A small alanine, set on a helix among larger polar residues, is the landmark of this site on a plasmid stabilization protein from Actinomycetes. The binder is a nanobody, and both chains are numbered sequentially. All structures and effects on binding are computed, and none has been tested experimentally.

Target sequence: MAERSRHPKKDVERALSRAEANQLKVEQNTNRGHKWGDVGCQDTDHAKKSVWSTPRNPGNHAKDLDKYTDGHKDHGR

Starting nanobody: QVQLVETGGGLVQAGGSLRLSCAASGSTSSINFMGWFRQAPGKEREFVATIRARDDEPYYADSVKGRFTISRDNGKNMVYLQMHSLKPEDTAIYYCAAWRFTSGRGRRLNTYWGQGTQVTVSS

At the outset, binder Phe33, Tyr59 and Trp99 surround that alanine, target Ala21, while CDR3 reaches toward target Lys25 and Gln42. Each step makes replacements in the parent sequence, the best design up to that point.

## Step 1: positions 99, 105 and 109

W99Y, R105S and L109Y together weaken predicted affinity. In the parent sequence, binder Trp99 hydrogen-bonds to the backbone of target Glu20 and rests on Ala21 and Gln23. Binder Arg105 bonds through its backbone to target Lys25, and Leu109 lies against Gln23, Lys25 and Gln42. The variant cannot be placed reliably, so the cause is unresolved.

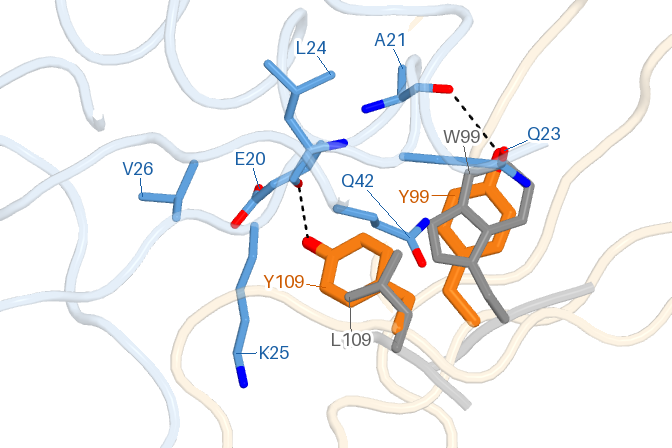
L109Y and W99Y near target Glu20, Gln23 and Lys25, with old side chains gray, new ones orange and target residues blue. Here and below, any dashes link polar atoms that lie close in one sampled model; a bond that most other predictions lack is treated as absent in the text.

## Step 2: positions 52 and 108

After R52T and R108Q, the binder is expected to lose affinity. Binder Arg52 hydrogen-bonds to target Ser17, whereas Arg108 only grazes the target. Threonine may be too short to reach Ser17, though no dependable model confirms this.

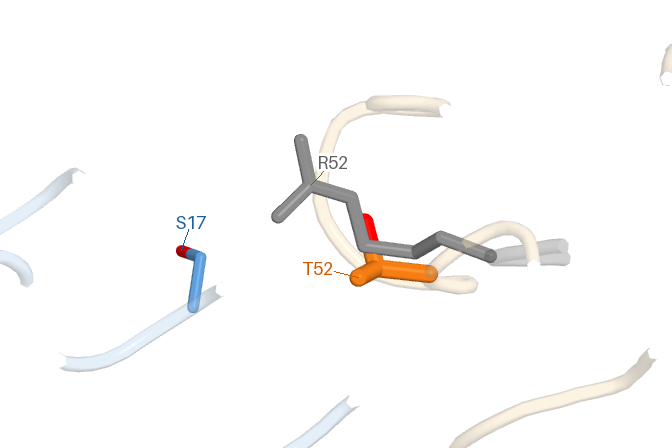
R52T beside target Ser17.

## Step 3: positions 54, 99 and 106

The R54T, W99N and G106W variant is predicted to associate far less readily than the parent sequence. Removing binder Arg54 should ease repulsion from target Arg6. However, Asn99 gives up an aromatic ring, and Trp106 adds bulk where glycine's backbone bonds to target Lys25. Its placement is uncertain.

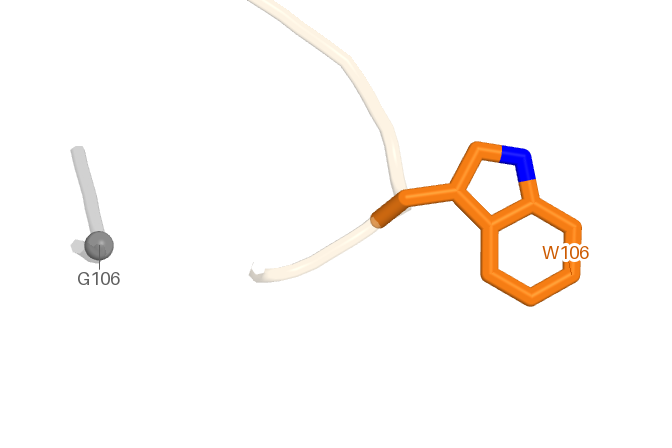
G106W laid onto the earlier pose, with no target residue close enough to draw.

## Step 4: positions 99, 101 and 108

W99T, F101D and R108W sharply weaken computed affinity and leave no convincing complex. Binder Phe101 lies against target Glu20, so aspartate there could bring like charges together. Losing the Trp99 ring or enlarging the peripheral residue 108 may also contribute.

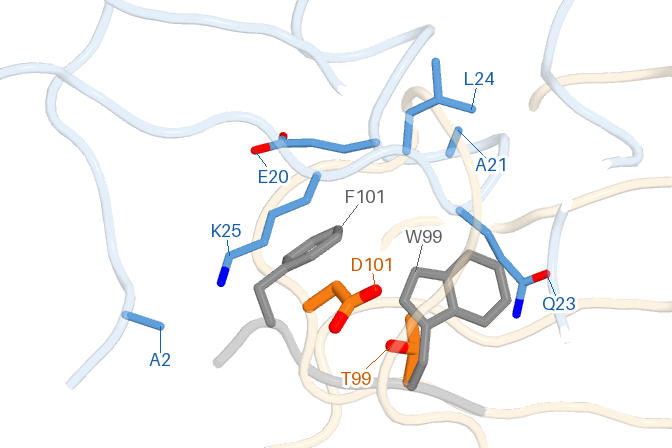
F101D and W99T laid onto the earlier pose, near target Glu20, Ala21 and Gln23.

## Step 5: positions 31, 99 and 101

After I31L, W99F and F101A, the binder shows a predicted gain in affinity, and all three carry forward. Binder Phe99 keeps the contact with target Gln23 but gives up tryptophan's Glu20 hydrogen bond and Ala21 packing. Ala101 still touches target Glu20, and binder Thr102 now hydrogen-bonds to it. Smaller side chains may let CDR3 settle differently. Residue 31 makes no lasting contact before or after.

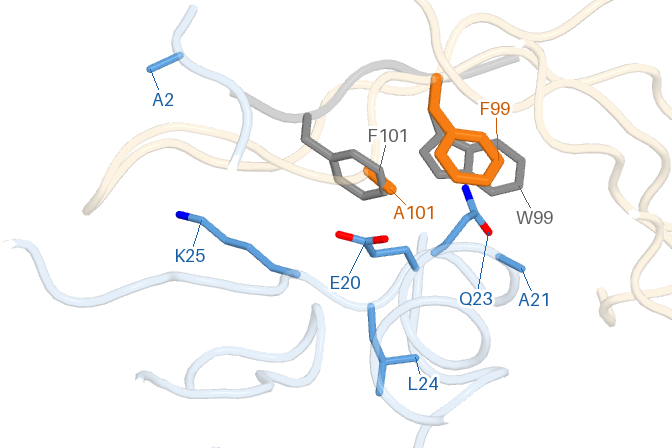
F101A and W99F near target Glu20, Ala21 and Gln23.

## Step 6: positions 99, 101 and 102

The F99W, A101F and T102S variant is modeled to associate less readily than the parent sequence. The restored rings touch target Ala21 and Lys25, respectively, as well as Gln23 and Glu20. Yet binder residue 102 trades its contacts with target Arg4 and Glu20 for a backbone bond to Lys25, and binder Phe47 loses its backbone bond to target Asp74. The larger rings may push the loop toward its earlier arrangement.

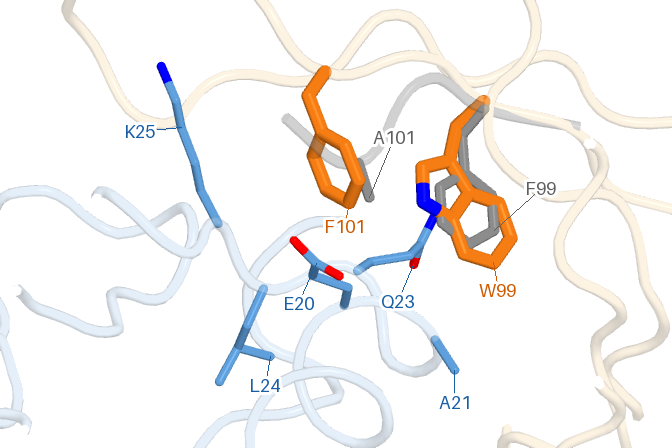
A101F and F99W near target Glu20, Gln23 and Lys25, with the old binder laid onto the new pose.

## Step 7: positions 102 and 104

T102S and G104S greatly improve predicted affinity, and both enter the parent sequence. Binder Ser102 retains threonine's Arg4 contact and Glu20 hydrogen bond on the target, and adds packing on Val26. Residue 104 exchanges a backbone bond to target Lys25 for bonds to Ala2 and contact with Gln28.

Between them, binder Ser103 now pairs backbone to backbone with target Val26 and Gln28, and Arg100 forms a salt bridge with target Glu3. This strand-like pairing plausibly explains the gain. Since T102S also appears in step 6, its value may depend on its neighbors.

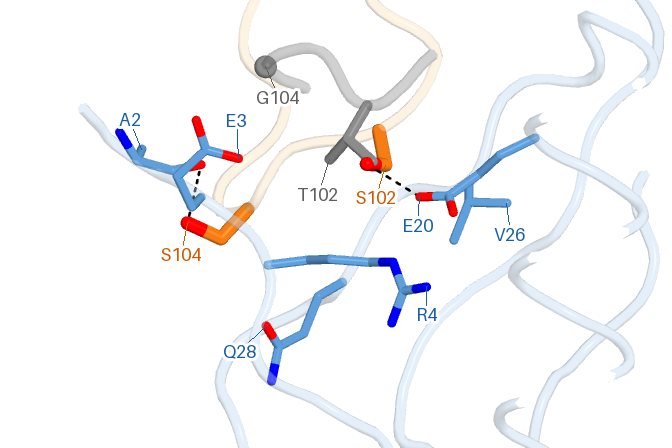
T102S and G104S among target Ala2, Arg4, Glu20, Val26 and Gln28.

## Step 8: positions 99 and 102

After F99L and S102D, a large loss in affinity is expected. Leucine removes the binder's ring from target Gln23, and aspartate puts a negative charge where Ser102 hydrogen-bonds to target Glu20. Repulsion is plausible, but the model is too uncertain to show it.

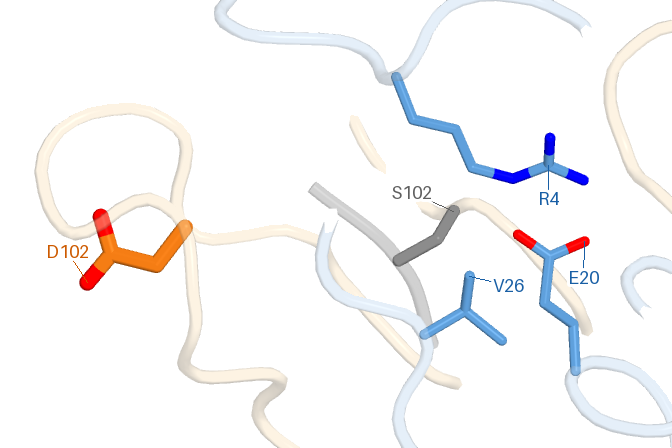
S102D laid onto the earlier pose, near target Arg4, Glu20 and Val26.

## Step 9: positions 104 and 108

The S104L and R108K variant is predicted to associate more readily and becomes the parent sequence. Binder Leu104 loses serine's side-chain hydrogen bond but keeps the backbone pairing with target Ala2, and packs against Ala2 and Gln28. Next door, binder Arg105 gains salt bridges to target Glu27 and Asp38 and a hydrogen bond to Asn29. Residue 108 has no persistent contact either way, making leucine the likelier contributor.

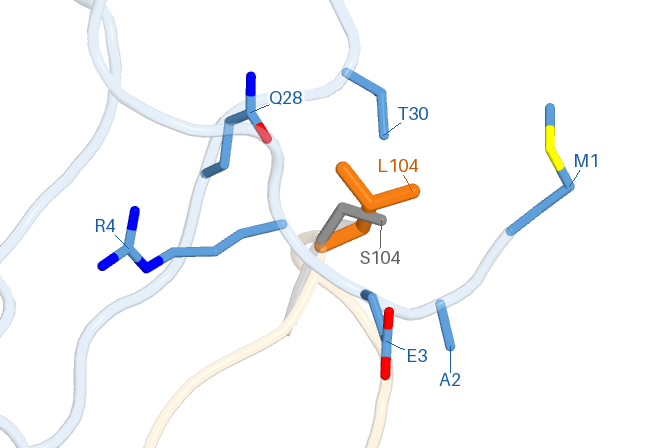
S104L near target Ala2, Gln28 and Thr30.

## Step 10: positions 101 and 105

A101R and R105S greatly weaken modeled affinity, with no trustworthy binding geometry. Serine cannot reproduce binder Arg105's salt bridges to target Glu27 and Asp38. Arginine at 101 might complement target Glu20, but could crowd the spot where Ala101's backbone pairs with target Val26.

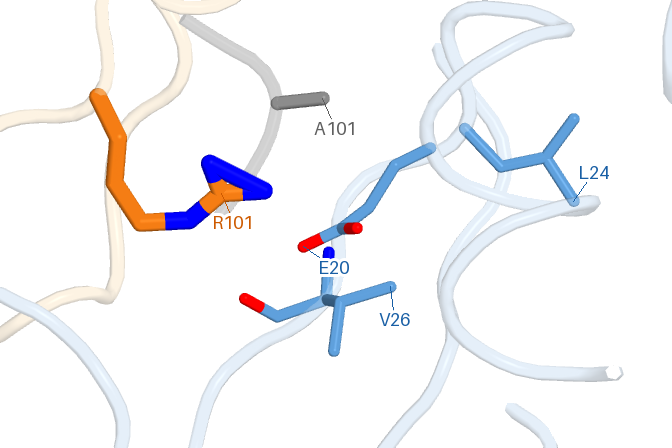
A101R laid onto the earlier pose, near target Glu20, Leu24 and Val26.

## Step 11: positions 105 and 109

After R105I and L109Y, predicted affinity falls far below that of the parent sequence. Binder Ile105 holds none of arginine's contacts, while Tyr109 rests on target Lys25 as leucine does. The binder shifts, losing the backbone bonds from its Phe47 to target Asp74 and its Leu104 to target Ala2. This suggests that Arg105 anchors the loop.

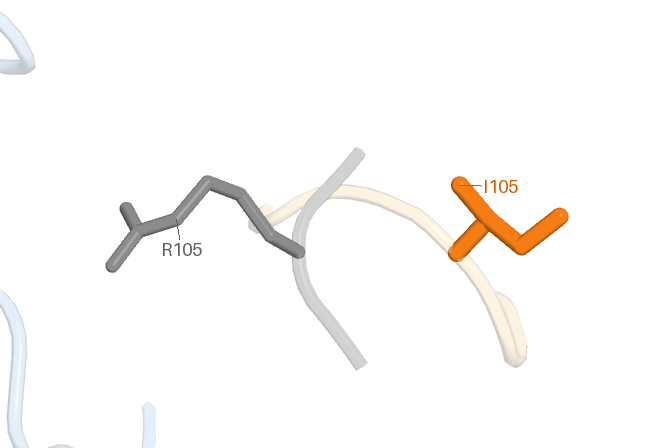
R105I with the old binder laid onto the new pose and no target residue close enough to draw.

## Step 12: positions 33 and 99

The F33Y and F99H variant is computed to associate much less readily. Binder Phe33 covers target Glu20 and Ala21, and Phe99 covers Gln23. Both replacements add polar groups that may be costly to bury, although the variant's contacts cannot be established.

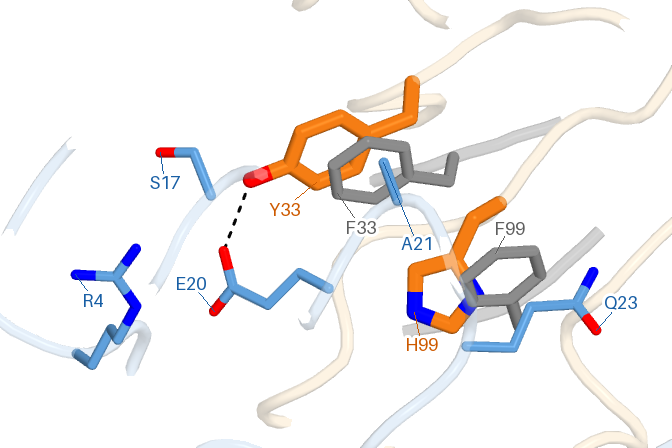
F33Y and F99H near target Glu20, Ala21 and Gln23.

## Step 13: positions 102 and 109

S102R and L109F markedly weaken predicted affinity, leaving the binder's position in doubt. Binder Ser102 fits among target Arg4, Glu20 and Val26, where arginine could be too bulky and repel Arg4. The effect of a ring replacing binder Leu109 against target Lys25 cannot be separated out.

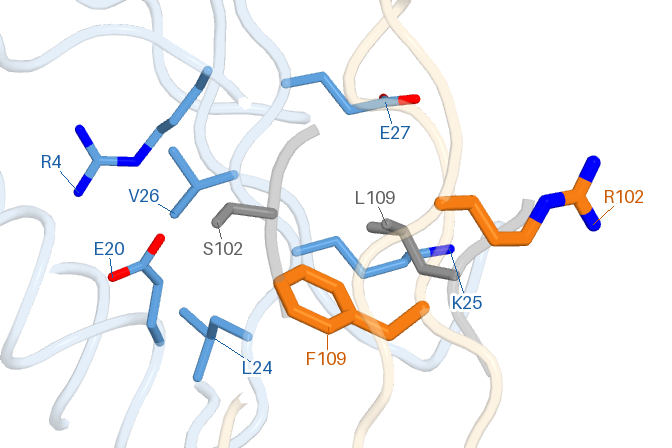
L109F and S102R laid onto the earlier pose, near target Arg4, Glu20, Lys25 and Val26.

## Step 14: positions 99 and 106

After F99Y and G106A, the binder shows a large predicted loss in affinity. Binder Tyr99 keeps the contact with target Gln23 and hydrogen-bonds to the Ala21 backbone, while binder Thr50 loses its own bond there. The binder's Phe47 bond to target Asp74 and Arg105 salt bridge to target Glu27 also disappear. The hydroxyl may displace Thr50, or Ala106, which only brushes target Glu27 as glycine does, may restrict the loop.

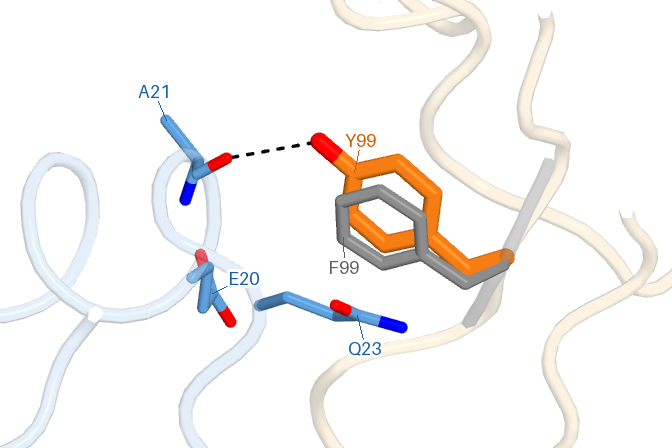
F99Y near target Glu20, Ala21 and Gln23.

## Step 15: positions 99 and 101

The F99M and A101L variant is expected to associate far less readily, and yields no credible arrangement. Methionine lacks the flat face that binder Phe99 presents to target Gln23. Leucine may crowd target Glu20 and Val26 where binder Ala101 fits.

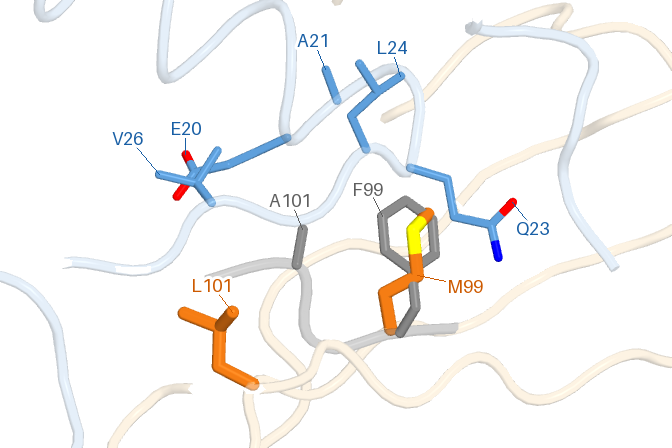
A101L and F99M laid onto the earlier pose, near target Glu20, Gln23 and Val26.

## Step 16: positions 33, 59 and 99

F33T, Y59L and F99L severely weaken computed affinity. They strip the binder's rings from target Glu20 and Ala21 (Phe33), from Ser17, Arg18 and Ala21 (Tyr59), and from Gln23 (Phe99). Lost packing is a reasonable explanation, though the complex cannot be modeled with assurance.

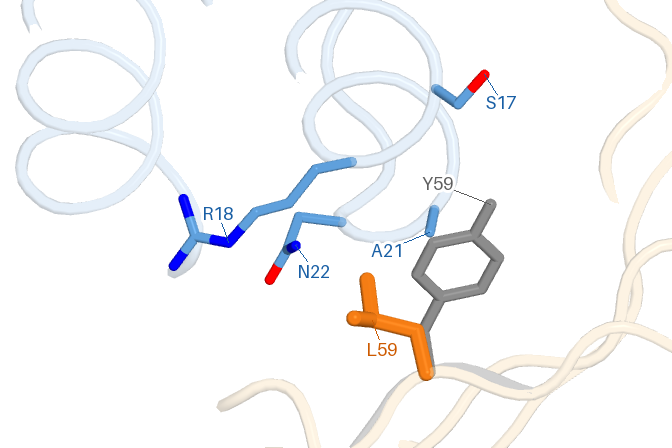
Y59L laid onto the earlier pose, near target Ser17, Arg18, Ala21 and Asn22.

## What this target wants

The best design comes from step 9 and differs from the start by I31L, W99F, F101A, T102S, G104L and R108K. Its interface is confidently modeled, and its predicted affinity is far higher.

Final nanobody: QVQLVETGGGLVQAGGSLRLSCAASGSTSSLNFMGWFRQAPGKEREFVATIRARDDEPYYADSVKGRFTISRDNGKNMVYLQMHSLKPEDTAIYYCAAFRASSLRGRKLNTYWGQGTQVTVSS

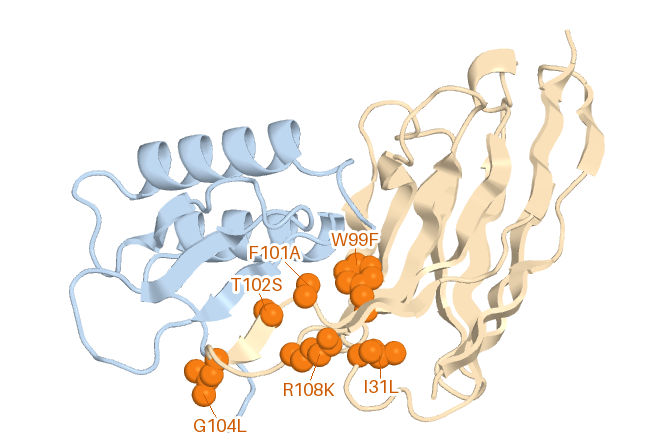
The final complex, with the target pale blue, the binder pale orange and side chains that differ from the start as orange spheres.

The predictions favor aromatic cover over the target's helix and adjoining Gln23, supplied by binder Phe33, Tyr59 and Phe99. Binder Thr50 and Arg52 add hydrogen bonds to target Ala21 and Ser17, while framework Phe37 and Phe47 meet target Gln23 and Asn22.

In CDR3, they favor small residues at 101 and 102, with backbone pairing along target Val26 and Gln28. Leucine suits 104, against target Ala2 and Gln28, and arginine suits 105, facing target Glu27 and Asp38.

They disfavor bulk or charge at binder 101 and 102, polar or nonaromatic residues at 99, loss of Arg105, and rings at 109. Because every step combines replacements, these preferences for individual positions remain inferences.